# Tuning a helical minibinder against an HxlR family regulator

The starting design is a 66-residue, three-helix minibinder, and its target is a bacterial HxlR family transcriptional regulator.

Target: MLDNRSGCPINLTMEVIGDRWSLVVIRDMMFGNRRHFRELLENSMEGIASNILSARLKHLVDIGLLSRSDDPSHKQKVIYSLSESAIQLVPVMATIGAWGRRHRPATRELSIRAQLLEEGGPELWEEFMDELRVLHLGASPKSEFSVLQKLTEAFQAAAEATKSELPSSDRDKIK

Starting binder: QSEAELRRREVAEAFELLRQYAEAKKNKSKDILKVVGLAFKSARLAKKYGTPEQKAEFFRIYKAAD

Backbone model:
């Protein structure tokens, strides 16, 4: 059991995910479908160091937010899965992303999924959680529609639009 | 009976939003938030309120447009 400073639910949550990496790792599993150590390391947008990632994954497994198992399709690779309690962080991701979009200098391409989640609200969040239960917990698929696919497509489209907007000679337009 | 009226209205809305999605995809709209939002809302309404036959038709049209 973790040593509790108080019984406040916010404090108890911070004791589990209040470091600067745990939610980011969970984000990359949820939205990037990164299930292996190498994937999480190589695709970290924030540049996580390998020793920090190793410690964070161990912490998340120890606390029960992640599980690990051998990957039958990848020799000598461990696959990480979101637990049900980690999947239930989807509403937290949606609202913390919404706060970050409003109050921090978020980029357009990295904001678009947070905006879509906020605008979609609890019904969209439940659909996304059901999809994650299929992917991580082996639940039966309920639909041919994929929230994750559409969120990924939105990010890719926004990222491509940002490349088109990169300045090369826009000094002529005075901004 | 008001429940049946609600279902008919929501399914009609799902297909209207799907029509708008299909048009936006055909025209290669760059309004990413609107296009993806149309997909989310239309699919949610079809799943929640559609009969099995209406859902099958909805997703047939959706796949053709996507």
């Amino acid at each position: 059991m973790l040593d509790n400073r108080s019984g406040c639910p916010i404090n108890l949550t911070m004791e589990v995910i209040g470091d600067r990496w745990s939610l980011v790792v969970i984000r990359d599993m949820m939205f990037g479908n990164r299930r292996h150590f190498r994937e999480l390391l190589e695709n970290s947008m924030e540049g996580i160091a390998s020793n920090i990632l190793s410690a964070r994954l161990k912490h998340l497994v120890d606390i029960g937010l992640l599980s690990r198992s051998d990957d039958p399709s990848h020799k000598q690779k461990v696959i990480y899965s979101l637990s049900e309690s980690a999947i239930q962080l989807v509403p937290v991701m949606a609202t913390i992303g919404a706060w970050g979009r409003r109050h921090r200098p978020a980029t357009r391409e990295l904001s678009i999924r947070a905006q879509l989640l906020e605008e979609g609200g609890p019904e969209l969040w439940e659909e996304f959680m059901d999809e994650l239960r299929v992917l991580h917990l082996g639940a039966s698929p309920k639909s041919e529609f994929s929230v994750l696919q559409k969120l990924t497509e939105a990010f890719q489209a926004a990222a491509e639009a940002t490349k088109s907007e990169l300045p090369s000679s826009d000094r002529d337009k005075i901004k | 009976q008001s429940e049946a009226e609600l279902r008919r209205r929501e399914v009609a809305e799902a297909f209207e939003l799907l029509r708008q999605y299909a048009e936006a995809k055909k025209n290669k709209s760059k309004d990413i938030l609107k296009v993806v939002g149309l997909a989310f809302k239309s699919a949610r309404l079809a799943k929640k309120y559609g009969t099995p036959e209406q859902k099958a038709e909805f997703f047939r049209i959706y796949k053709a447009a996507d």

Helix 2 supplies most of the interface. Ile32, Leu33 and Val36 cover a greasy patch around target Ile112 and Leu116, Phe40 sits centrally, and Arg44 and Lys48 pair with target Glu123. Ala39 and Ala43 join Phe59 and Tyr62 of helix 3 around Phe145, on a target loop. Residues numbered above 100 are always the target's.

Every structure and outcome here reflects a model's prediction of the interface, and none is a laboratory measurement. Each step mutates the template, meaning the best design so far.

## 1. Gly37Asn

Gly37, on helix 2, only grazes target Leu116. By the model's reckoning, Gly37Asn makes a stronger binder, and it becomes the template. The new amide hydrogen-bonds to Glu119, which probably explains the gain.

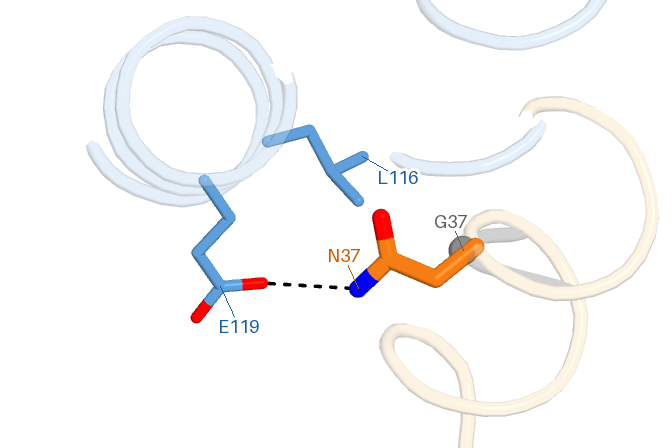
Gly37Asn, with the old residue gray, the new orange, and target Leu116 and Glu119 blue. Only one of the repeated predictions is pictured each time, with dashes for its possible hydrogen bonds; the description keeps to bonds found in a majority of the models.

## 2. Phe40Ile and Phe59Asp

Phe40 nestles among target Leu116, Leu124, Phe145, Val147, Lys150 and Leu151, while Phe59 rests against Glu144 and Phe145. The predicted consequence for complex formation is a large loss. The binder cannot be placed reliably, so there are no contacts to inspect. Removing two rings and putting an acid beside Glu144 could both contribute.

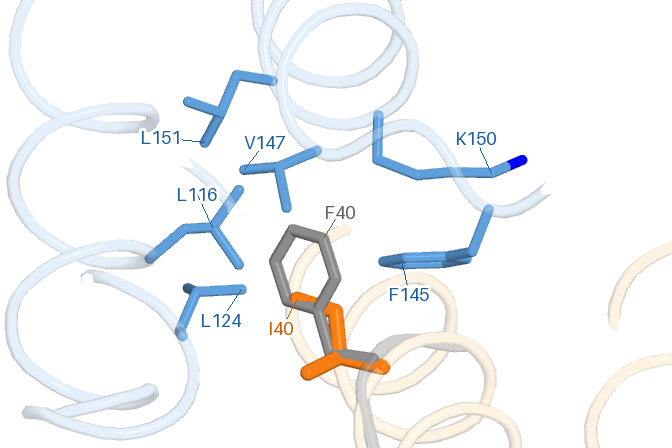
Phe40Ile among target Leu116, Leu124, Phe145, Val147, Lys150 and Leu151.

## 3. Ile32Arg and Ala43Gly

Ile32 lies against target Ile112, Ala154, Ala157 and Ala158, and Ala43 against Phe145. Against the template, this pair is expected to lose heavily on binding. Again, no trustworthy arrangement emerges. Arginine plausibly suits the nonpolar patch poorly, while glycine removes a contacting methyl and may loosen the helix.

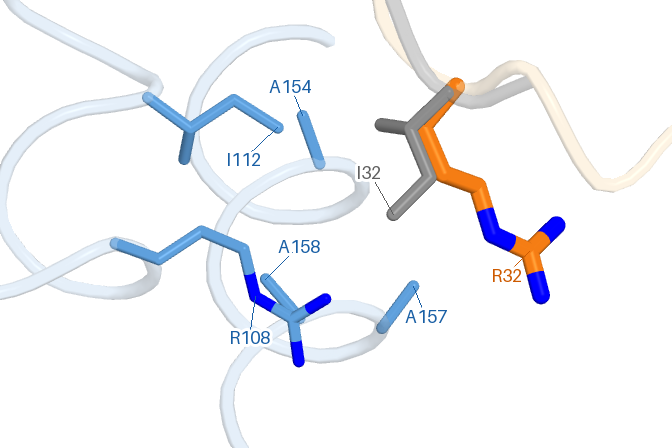
Ile32Arg with target Ile112, Ala154, Ala157 and Ala158.

## 4. Asn37Glu and Lys47His

Asn37 holds target Glu119, and Lys47, late in helix 2, touches Ser143. The model rates this variant a far weaker binder than the template. Glu37 faces Glu119 with like charge, His47 only brushes Lys142, and Ile32 loses Ile112 and Ala158. Repulsion replacing a hydrogen bond is a plausible cause, though not isolated.

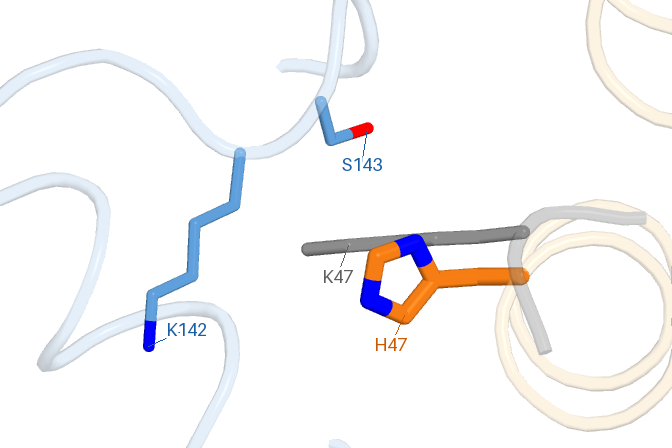
Lys47His beside target Lys142 and Ser143.

## 5. Lys26Arg and Asp66Ser

Lys26, on helix 1, has no consistent target partner. The terminal Asp66 hydrogen-bonds to target Gln149 and forms a salt bridge with Lys150, albeit near the acidic Glu153. For complex formation, the computed result is a loss. Arg26 stays unengaged, Ser66 scarcely reaches Lys150, and Tyr62 loses its hydrogen bond to that lysine. The missing salt bridge may be responsible.

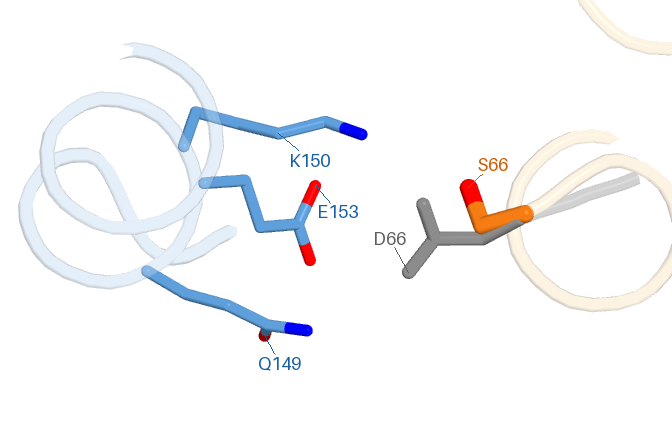
Asp66Ser with target Gln149, Lys150 and Glu153.

## 6. Asn37Thr and Lys47Arg

The template still has Asn37 on target Glu119 and Lys47 on Ser143. Against it, these mutations are predicted to lose on binding. Arg47 keeps Ser143 and adds a salt bridge to Glu127, but Thr37 merely skims Leu116 and Glu119. The new ion pair apparently cannot repay the lost hydrogen bond.

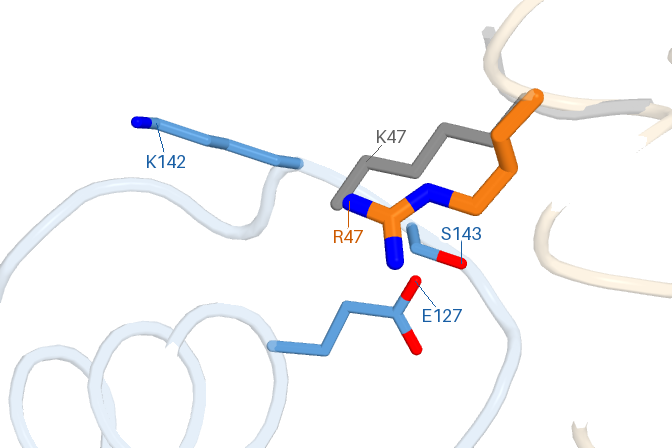
Lys47Arg with target Glu127, Lys142 and Ser143.

## 7. Val36Phe and Asp66His

Val36 touches target Leu116, while Asp66 engages Gln149 and Lys150. As modelled, the variant binds about as well as the template, which stays. Phe36 extends to Leu124, Lys150 and Leu151, and His66 hydrogen-bonds to Lys150. However, Asn37 loses its hydrogen bond, Ala39 leaves Phe145, and Phe40 trades Leu116 for Glu123. Gains and losses seem to cancel.

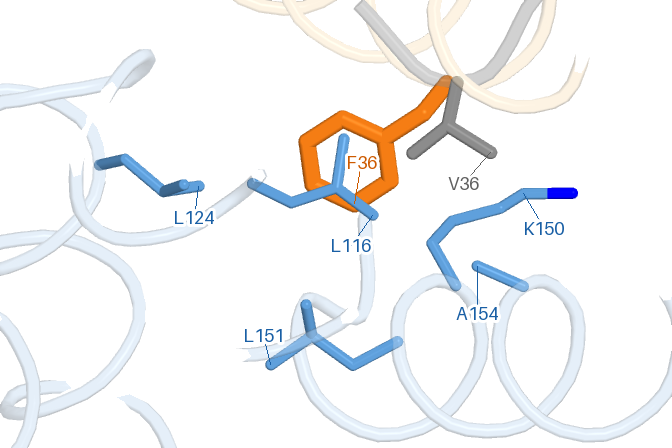
Val36Phe with target Leu116, Leu124, Lys150 and Leu151.

## 8. Asn37Phe and Ala39Val

Asn37 bonds to target Glu119, and Ala39 tucks against Phe145 and Lys150. The predicted effect on complex formation is a large loss. Phe37 lies on Leu116 and Glu119 without the hydrogen bond. Val39 keeps its neighbours, but Phe40 loses Leu151 and Lys47 loses Ser143, suggesting that added bulk shifts helix 2.

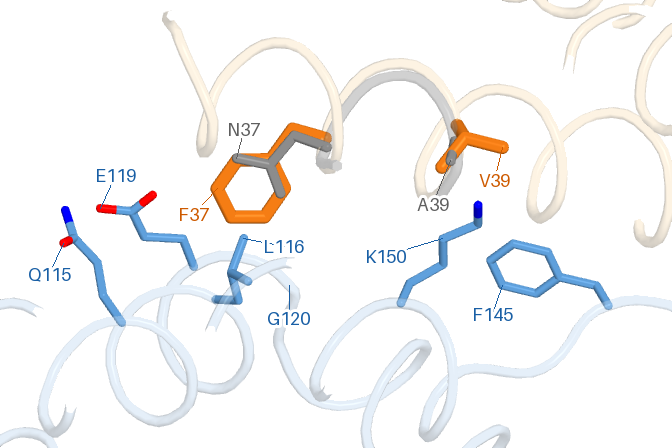
Asn37Phe and Ala39Val with target Leu116, Glu119, Phe145 and Lys150.

## 9. Ala43Leu and Phe59His

Both original residues contact target Phe145, and Phe59 also meets Glu144. The pair falls far behind the template in predicted binding. Leu43 retains Phe145, but His59 has no lasting contact and Lys47 leaves Ser143. Leucine may crowd the loop, or the more polar histidine may cover it poorly.

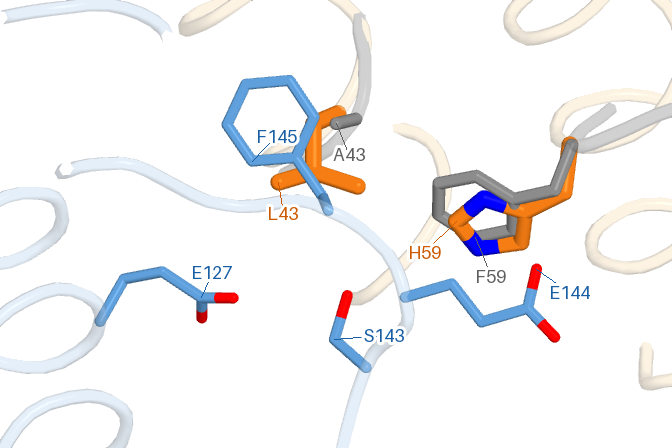
Ala43Leu and Phe59His with target Ser143, Glu144 and Phe145.

## 10. Phe59Tyr

This mutation adds a hydroxyl to the ring lying against target Glu144 and Phe145. The model finds the variant about as good a binder as the template, which is retained. Tyr59 keeps both contacts, although Lys48 loses its salt bridge to Glu123. The hydroxyl appears to offer little.

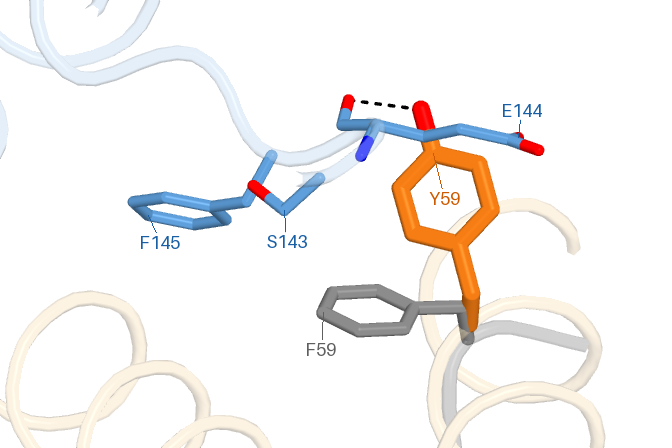
Phe59Tyr beside target Ser143, Glu144 and Phe145.

## 11. Leu33Val and Phe59Asn

Leu33 contacts target Ile112, Gln115 and Leu116, and Phe59 covers Glu144 and Phe145. Complex formation is predicted to suffer. Val33 keeps the same partners and Lys47 gains Glu127, but Asn59 leaves Phe145 and hardly reaches Glu144. Lost nonpolar cover on the loop is the likelier cause.

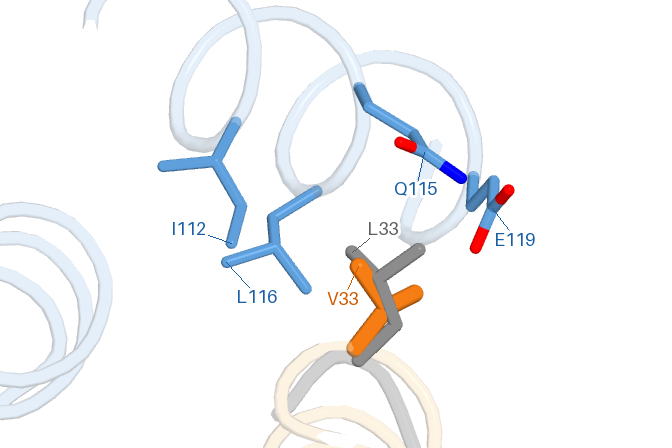
Leu33Val with target Ile112, Gln115 and Leu116.

## 12. Gln1Ser and Phe59Met

Gln1 has no stable target contact, while Phe59 sits on Glu144 and Phe145. Against the template, this pair is expected to win on binding, and both mutations carry forward. Ser1 remains unengaged and Met59 keeps both partners, while Lys47 loses Ser143 and Tyr62 loses Lys150. Flexible methionine may fit the loop better, but the contacts do not explain the gain.

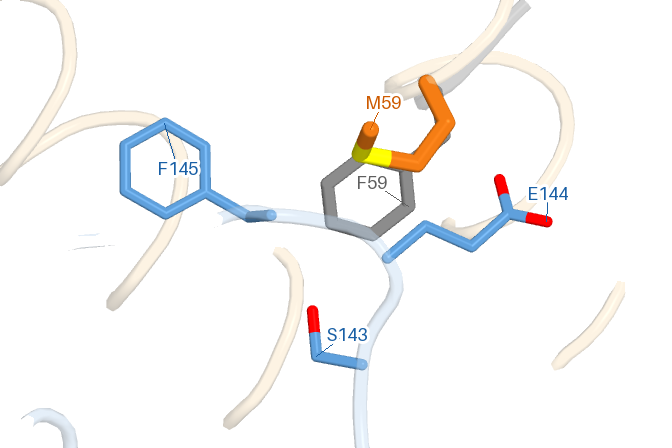
Phe59Met beside target Ser143, Glu144 and Phe145.

## 13. Asn37Thr and Met59Tyr

Asn37 bonds to target Glu119, and Met59 spans Glu144 and Phe145. By the model's estimate, this variant binds more weakly than the template. Thr37 loses the hydrogen bond, Tyr59 keeps only Glu144, and Lys63 loses its salt bridge there, though Lys47 gains one with Glu127. Either mutation could contribute.

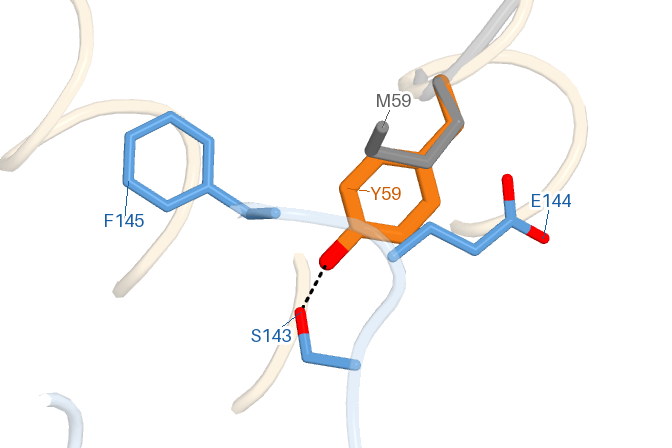
Met59Tyr beside target Ser143, Glu144 and Phe145.

## 14. Leu33Met and Ala43Ile

Leu33 rests on target Ile112, Gln115 and Leu116, and Ala43 on Phe145. The computed consequence for complex formation is a large loss. Met33 adds Glu119, Lys47 pairs with Glu127, and Ile43 keeps Phe145, but Ala39 and Met59 both come off the loop. As in step 9, bulk at position 43 may displace its neighbours.

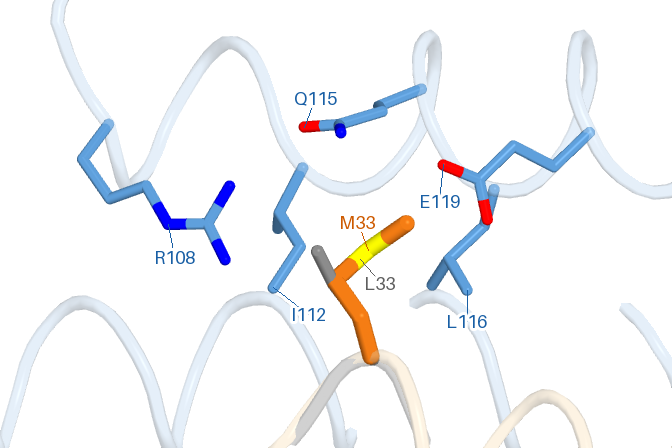
Leu33Met with target Ile112, Gln115, Leu116 and Glu119.

## 15. Leu33Asp and Asp66Ser

Leu33 covers target Ile112, Gln115 and Leu116, while Asp66 pairs with Lys150. Against the template, predicted binding drops sharply. Asp33 forms a salt bridge with Arg108 and a hydrogen bond with Gln115, but sits near Glu119. Ser66 only brushes Lys150, and Phe40 loses Leu116. Charge on a greasy patch probably compounds the lost terminal salt bridge.

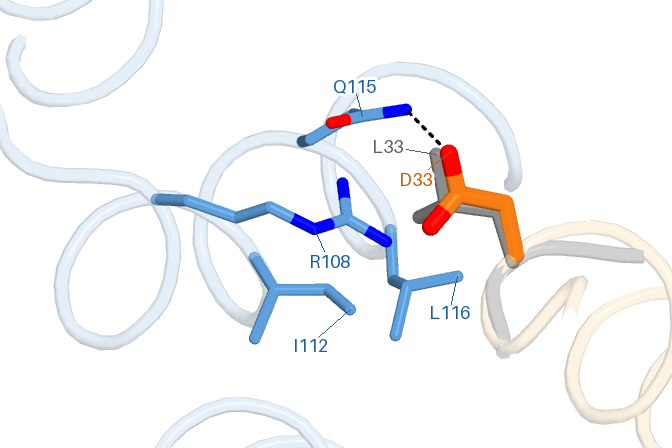
Leu33Asp with target Arg108, Ile112, Gln115 and Leu116.

## 16. Leu33Ala and Phe40Leu

Leu33 occupies that same patch, and Phe40 fills the central site around target Leu116, Leu124 and Phe145. The model judges this variant a stronger binder, and it becomes the template. Ala33 makes only glancing contact. Leu40 releases Leu116 and Leu151 but keeps Leu124, Phe145, Val147 and Lys150. Val36 gains Lys150 and Ala154, and binder Lys25 no longer sits near Lys150. Smaller side chains may let helix 2 settle better, though neither mutation is tested alone.

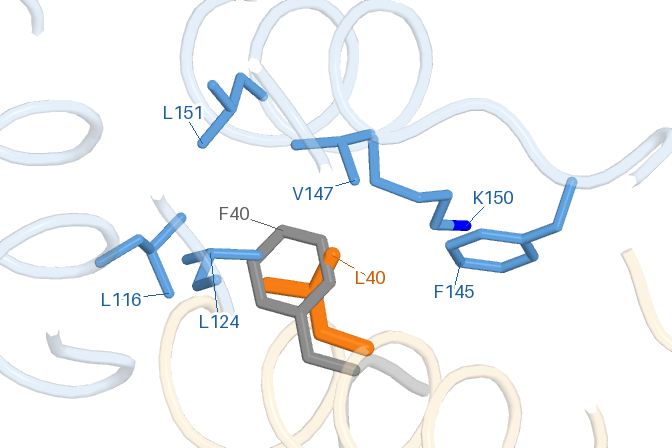
Phe40Leu among target Leu116, Leu124, Phe145, Val147, Lys150 and Leu151.

## The resulting design

The best design comes from step 16 and carries Gln1Ser, Leu33Ala, Gly37Asn, Phe40Leu and Phe59Met. It is predicted to bind far better than the start, with a confidently modelled interface.

Final binder: SSEAELRRREVAEAFELLRQYAEAKKNKSKDIAKVVNLALKSARLAKKYGTPEQKAEFMRIYKAAD

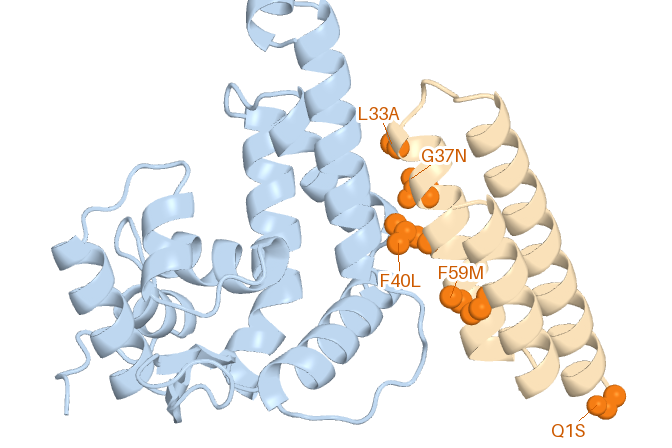
The final complex, with the target pale blue, the binder pale orange, and mutated side chains as orange spheres.

## What this target wants

The predictions favor a nonpolar helix 2 face of modest bulk: Ile32 against target Ile112 and nearby alanines, Val36 on Leu116, and Leu40 in the central site, accompanied by Ala33. Around target Phe145, they favor alanines at 39 and 43, the ring of Tyr62, and a hydrophobic residue at 59, where methionine appears in the best designs.

At the edges, they favor Asn37 bonding to target Glu119, the only gain traced to a single mutation. The best design also keeps Tyr21 and Asp66 on target Lys150, Arg44 and Lys48 on Glu123, and Lys63 on Glu144.

The warnings come from paired mutations and are less certain. The predictions disfavor charge at 32 or 33, an acid at 37, replacing the alanines at 39 or 43, aspartate, asparagine or histidine at 59, and serine at 66. An added contact seems worth little if it unseats its neighbours.